Designing a nanobody against a fungal integral membrane protein

The target is an integral membrane protein from Dikarya, or possibly one domain of it: MPLSHSVVLRLAATAIATTSVGFGVNAILRPDHALTFFEFHPPTSVLDKQMVDSLMAIYGVRDIFMGAAIYAASYFGTRSTLGWILIAASGVAFADGFVCWTHGQGHWNHWGYAPMIAVAGSLLLGVFDRL

The starting nanobody, numbered sequentially rather than by an antibody scheme, is: QVQLQESGGGLVQPGGSLRLSCAASGTGSLSSIVGWYRQAPGKERELVASILRSGYALYAESVEGRFTISRDNVKNTLYLQMNSLKPEDTAMYYCRDFGTDSWGQGTQVTVSS

Predicted complex (target, then binder):
Amino acid sequence: MPLSHSVVLRLAATAIATTSVGFGVNAILRPDHALTFFEFHPPTSVLDKQMVDSLMAIYGVRDIFMGAAIYAASYFGTRSTLGWILIAASGVAFADGFVCWTHGQGHWNHWGYAPMIAVAGSLLLGVFDRL
Amino acid sequence: QVQLQESGGGLVQPGGSLRLSCAASGTGSLSSIVGWYRQAPGKERELVASILRSGYALYAESVEGRFTISRDNVKNTLYLQMNSLKPEDTAMYYCRDFGTDSWGQGTQVTVSS
């Protein structure tokens, strides 16, 4: 059986999608907690808090979308579709880490797992099927 | 989870100083973001200062220049040095760990002549 057809990869994609939805819900419902993943200072003024909470909610909806897209690709799409979506999701995690790195810290919360998502996507595309 | 215990509050004259401590215990250490809140009688709880694991701190405008937040990651303790205290600083002070969403029970600070 080629590595790209592994049931384990489809289970992993489901776990990634569920985690993404969870981060999204957390950002909407608990924005102060969600800030700890990026290691950003909580705002001290009412106006800044309103803006940060709104931006965190907008971000959270996009994480839910990403999870929903992975679910849809896993159940209704092709391995190639799912693979490219996971590679794109890995790109998001690397970008998140880069933003945190320019802030001075928090980047390992993202770069610690981003390569694993990229490997899963590459496996689904068949890059390592000769193994 | 993390359990937080504040100490160091008390009664002080205007212009005086106090140092608050918040000791963390339990199964984990202080998270990447921790801070101090205060709640004056009849007011909403407000964030006074926060500090990252790296030591980078941010302050509410009303206390900047007078208060200093610090953390000791080895001792799992958060500190708030309060100088040049004013009567309007009178409040119950709480420490919060943003990662576990944990709160201490609070310590009373009263600034009165």

Every structure and binding outcome here is predicted by computation, and none has been measured.

Will the target be bound less tightly after the binder edits I33Y/F98S? Yes, less tightly, by prediction. The edits put a large aromatic side chain in CDR1 and remove one from CDR3. Neither this variant nor the starting design can be placed confidently on the target, so contacts cannot explain the difference. The starting design remains the baseline.

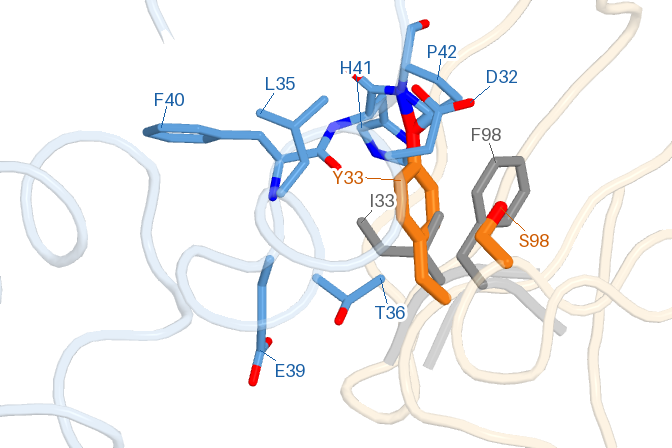
I33Y/F98S is shown with old side chains in gray, new ones in orange, and target residues including Asp32, Thr36 and Pro42 in blue. These views use one predicted model apiece and draw its polar contacts as dashes; the text goes by what most predictions agree on, which may be fewer bonds.

In the computational model, does L58N tighten or loosen the complex with the target? It tightens the complex. The binder now takes up a defined position, with its Asn58 in CDR2 resting against target His41. A polar amide may suit this histidine's surroundings better than a hydrophobic leucine does. This variant becomes the baseline.

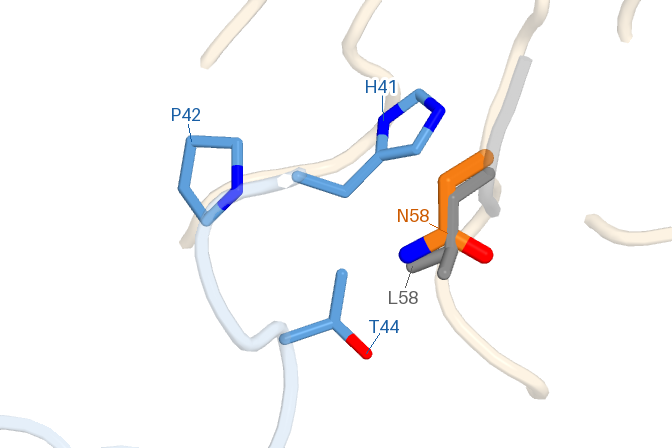
L58N is shown with target His41, Pro42 and Thr44.

Is predicted binding preserved, improved, or reduced following I33V? It is roughly preserved. Binder Ile33 touches target Leu35, Thr36, Glu39 and Pro42, whereas valine reaches only Thr36 and Pro42. Binder Ser32 also loses a hydrogen bond to the backbone of target Thr36. The shorter branched side chain apparently covers enough of this patch. The baseline keeps isoleucine.

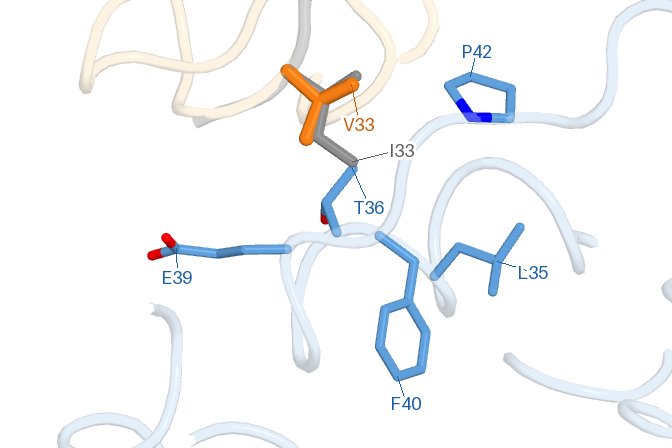
I33V is shown with target Leu35, Thr36, Glu39 and Pro42.

Will the target be held less tightly after L52K/N58S/D101F? Yes, far less tightly in the prediction. In the baseline, binder Leu52 lies against target His41 and Gln105, binder Asn58 meets the same histidine, and binder Asp101 grazes target Arg30. The variant has no reliable placement. A charge in place of Leu52 may spoil the packing, but no single edit can be blamed, and all are dropped.

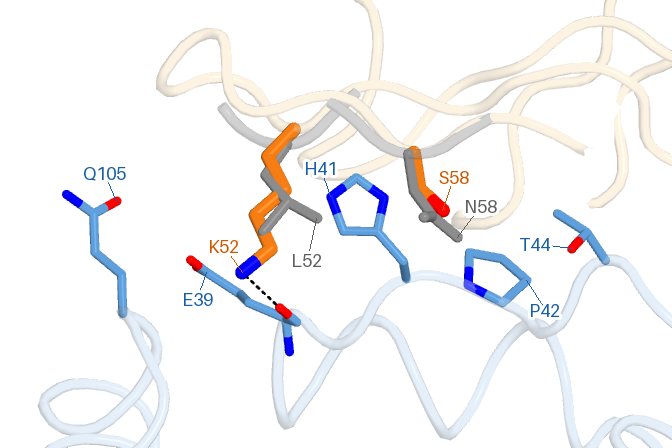
L52K/N58S is shown with target Glu39, His41 and Gln105.

Does S50Y/Y56W/G99L tighten or loosen the modelled complex? It loosens it greatly. Before the edits, binder Ser50 and the backbone of binder Tyr56 hydrogen-bond to target His41, while the backbone of binder Gly99 bonds to target His33. Afterwards no convincing arrangement emerges. Each edit adds bulk where the chains approach closely, so crowding is a plausible cause. The baseline stands.

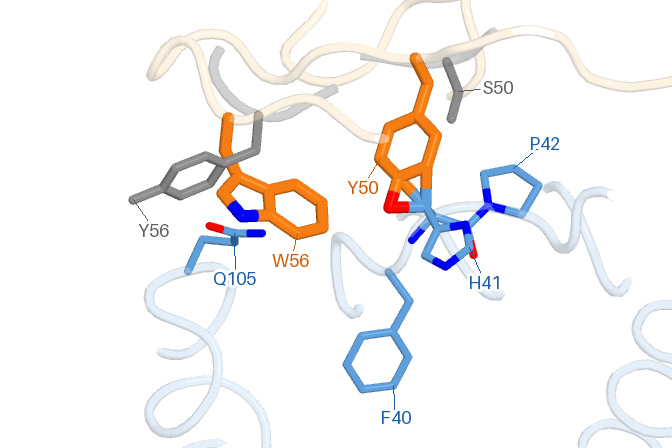
S50Y/Y56W is shown with target Phe40, His41, Pro42 and Gln105.

Is computed binding preserved, improved, or reduced following A57Y/F98L? It is sharply reduced. Binder Ala57 only brushes target His41, while binder Phe98 sits against target Asp32 and Pro42, and the variant loses this defined position. Tyrosine may be too large, or leucine may be a poor substitute for the broad ring. Neither edit is kept.

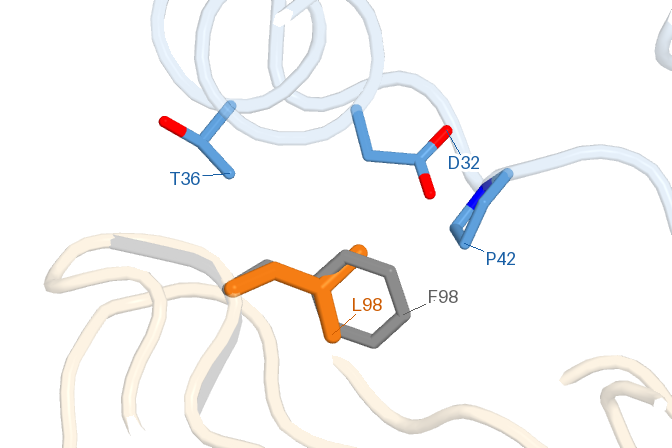
F98L is shown with target Asp32, Thr36 and Pro42.

Will the target be bound less tightly after R53S/Y56D? No, more tightly, according to the model. Binder position 53 makes only marginal contact with target Glu39 as either arginine or serine. Binder Asp56 keeps the backbone hydrogen bond to target His41 and adds one from its side chain. A carboxylate is a good partner for histidine, which may explain the gain, although removing the arginine could also help. Both edits enter the baseline.

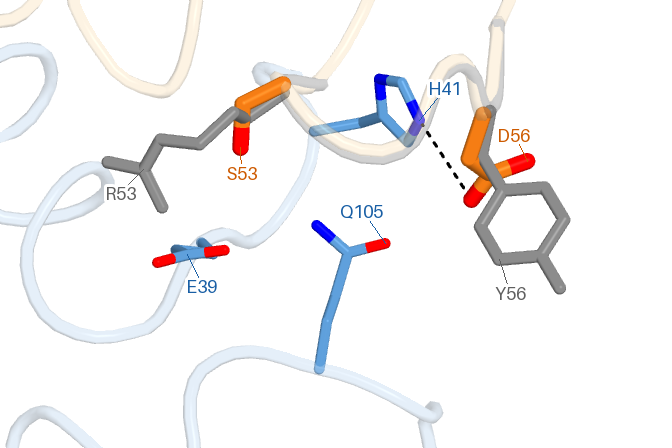
R53S/Y56D is shown with target Glu39, His41 and Gln105.

In the model, does S50Y/D56Q/R96I tighten or loosen the complex? It loosens it severely. The edits replace binder Ser50 and Asp56, which hydrogen-bond to target His41, and binder Arg96, which forms a salt bridge with target Asp32. The variant cannot be positioned with confidence, perhaps because polar anchors in CDR2 and CDR3 are disturbed together. It is set aside.

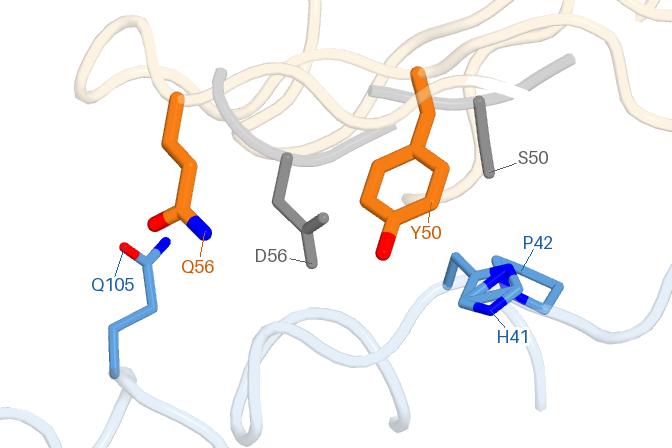
S50Y/D56Q is shown with target His41, Pro42 and Gln105.

Is predicted binding preserved, improved, or reduced following S54L/T100S/D101Y? It is improved. Binder position 54 trades a hydrogen bond to target Gln105 for packing against it, and binder Ser53 takes over the bonding. Binder Tyr101 lies against target Arg30 and His33, where aspartate has no lasting contact, and binder Ser50 gains contact with target Pro42. Binder position 100 makes no steady contact either way. The added packing probably helps, though the credit cannot be divided. All three edits are carried forward.

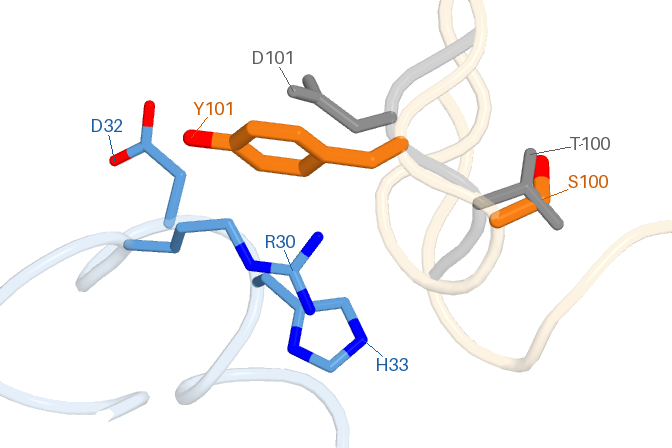
T100S/D101Y is shown with target Arg30, Asp32 and His33.

Will the target be bound less tightly after I33G? Yes, weaker binding is predicted. With no side chain, glycine gives up isoleucine's contacts with target Leu35, Thr36, Glu39 and Pro42. Other contacts shift: binder Phe98 gains target Thr36, for example, while binder Leu52 gains target Phe40 but loses Gln105. Since valine is tolerated earlier, this position seems to need some nonpolar bulk. The baseline is unchanged.

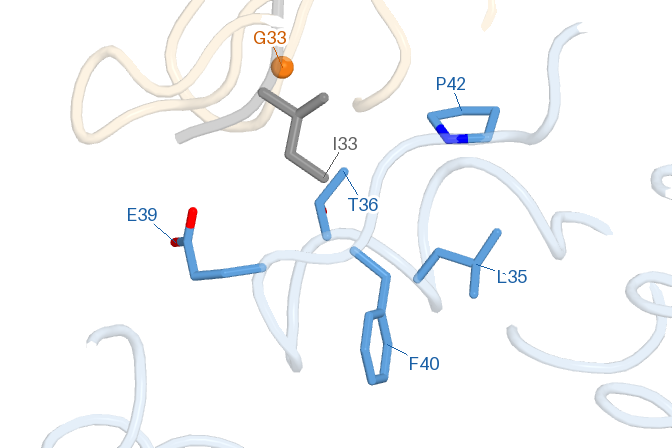
I33G is shown with target Leu35, Thr36, Glu39 and Pro42.

Does I33L/R96S tighten or loosen the computed complex? It loosens it. Leucine keeps only the contacts with target Thr36 and Pro42, serine gives up the salt bridge to target Asp32, and binder Ser50 slips off target Pro42. Valine makes the same reduced contacts as leucine at no clear cost, so the lost salt bridge is the likelier cause, though it is not tested alone. Both edits are dropped.

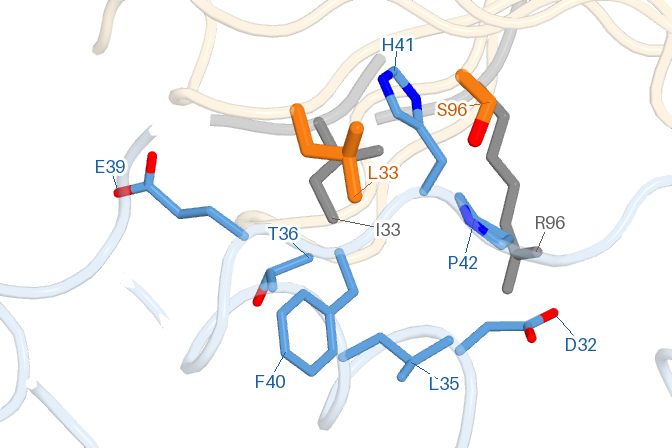
I33L/R96S is shown with target Asp32, Leu35, Thr36 and Pro42.

Is modelled binding preserved, improved, or reduced following N58P? It is greatly reduced. Proline still touches target His41, but binder Ile33 loses target Leu35, binder Ser50 loses target Pro42, and binder Ser53 no longer bonds to target Gln105. Proline restricts the backbone and lacks an amide hydrogen, so it may distort CDR2 and shift the wider interface. The baseline keeps asparagine.

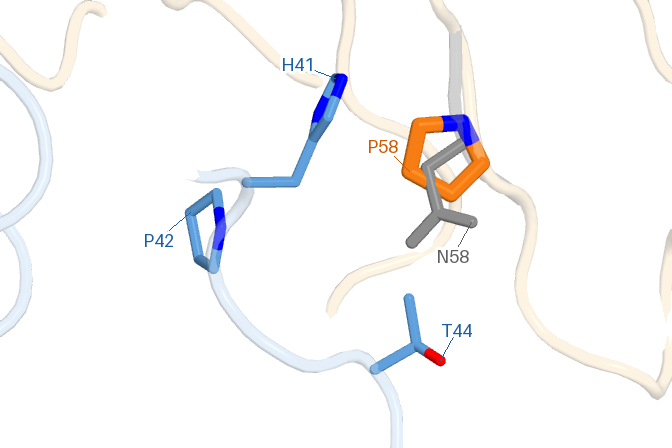
N58P is shown with target His41, Pro42 and Thr44.

Will the target be held less tightly after Y101E? No, about equally tightly in the prediction. Glutamate retains tyrosine's packing against target Arg30 and His33 and adds a salt bridge to that arginine. The charge pairing may offset the loss of the ring and the cost of drawing a carboxylate out of water. Tyrosine stays in the baseline.

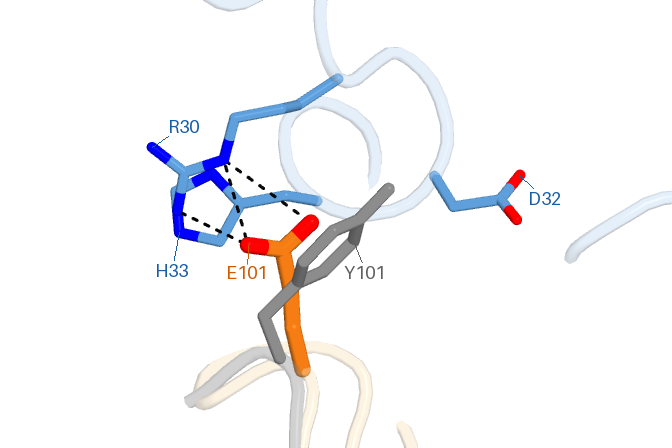
Y101E is shown with target Arg30, Asp32 and His33.

In the model, does I33E/D56T/F98R tighten or loosen the complex? It loosens it drastically. Binder Ile33 and Phe98 both cover target Pro42 in the baseline, and binder Asp56 bonds to target His41. The variant finds no dependable position. Charged side chains probably suit the nonpolar proline ring poorly, and losing the aspartate may add to the cost. None of the edits is kept.

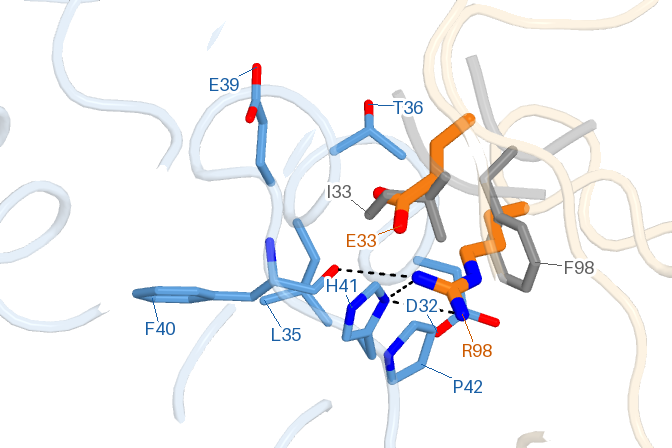
I33E/F98R is shown with target Asp32, Thr36, Glu39 and Pro42.

Is expected binding preserved, improved, or reduced following L52Q/N58S/Y101L? It is much reduced. Binder Gln52 still meets target His41 and Gln105, but hydrogen-bonds to the backbone of target Glu39 instead of packing against that residue. Binder Ser58 still touches target His41, while binder Leu101 keeps target His33 and loses Arg30. Elsewhere, binder Ile33 and Ser50 lose target Leu35 and Pro42, respectively. These scattered packing losses may outweigh the new bond. The baseline stands.

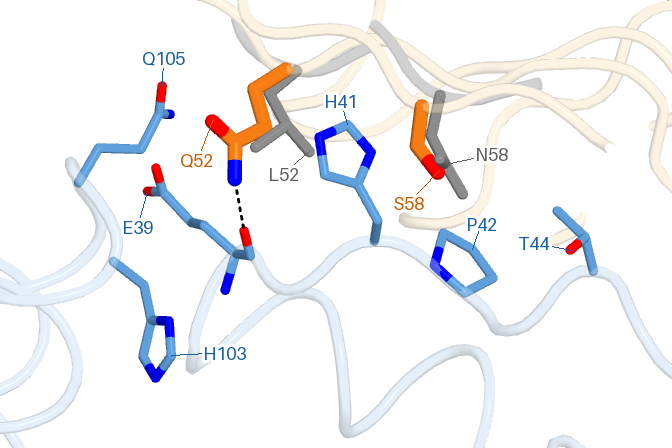
L52Q/N58S is shown with target Glu39, His41 and Gln105.

Will the target be bound less tightly after F98Q? Yes, far less tightly, by prediction. Glutamine keeps phenylalanine's contacts with target Asp32 and Pro42, adds target Thr36, and hydrogen-bonds to the Asp32 backbone, while binder Ala60 loses target Thr44. These contacts hardly explain so large a drop, which suggests that the hydrophobic ring itself matters. The edit is dropped.

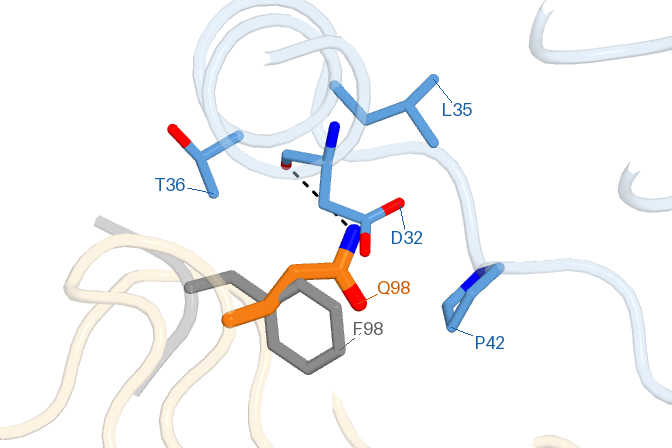
F98Q is shown with target Asp32, Leu35, Thr36 and Pro42.

The best design overall carries R53S/S54L/Y56D/L58N/T100S/D101Y. It is predicted to bind far better than the starting nanobody, with moderate confidence in the modelled interface.

Its sequence is: QVQLQESGGGLVQPGGSLRLSCAASGTGSLSSIVGWYRQAPGKERELVASILSLGDANYAESVEGRFTISRDNVKNTLYLQMNSLKPEDTAMYYCRDFGSYSWGQGTQVTVSS

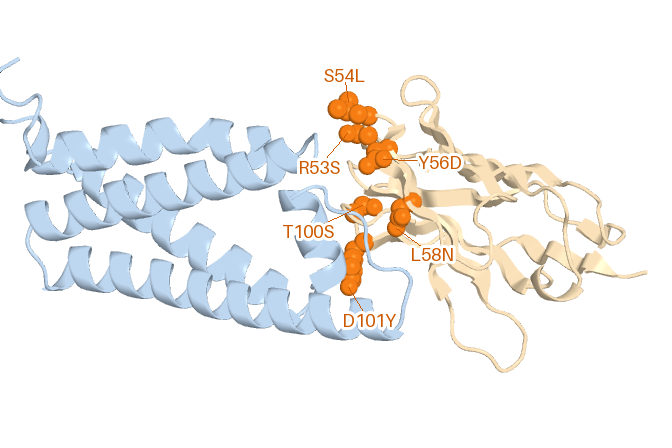
The whole final complex is shown with the target in pale blue, the binder in pale orange, and side chains that differ from the start as orange spheres.

Against this target, the predictions favor a binder whose CDR2 surrounds target His41 with compact polar side chains at Ser50, Asp56 and Asn58, alongside a nonpolar Leu52. Next to these, binder Ser53 offers target Gln105 a hydrogen bond and binder Leu54 offers it a packing surface. Most of these preferences come from combined edits, and only position 58 is tested alone.

Around target Pro42, the predictions favor hydrophobic cover from isoleucine or valine at binder position 33 and phenylalanine at 98. The binder's framework extends this patch, with Leu47 and Ala60 reaching target Thr44. In CDR3, the favored arrangement pairs binder Arg96 with target Asp32, bonds the backbone of binder Gly99 to target His33, and gives position 101 a side chain that reaches both target Arg30 and His33, as tyrosine and glutamate do.

The predictions argue against glycine at binder position 33, proline at 58 and glutamine at 98. With less certainty, they also discourage bulky residues at 50, 57 and 99, charges at 33, 52 and 98, and removal of Arg96. An extra hydrogen bond or salt bridge does not by itself ensure tighter predicted binding, especially when it comes at the price of a well-placed hydrophobic side chain.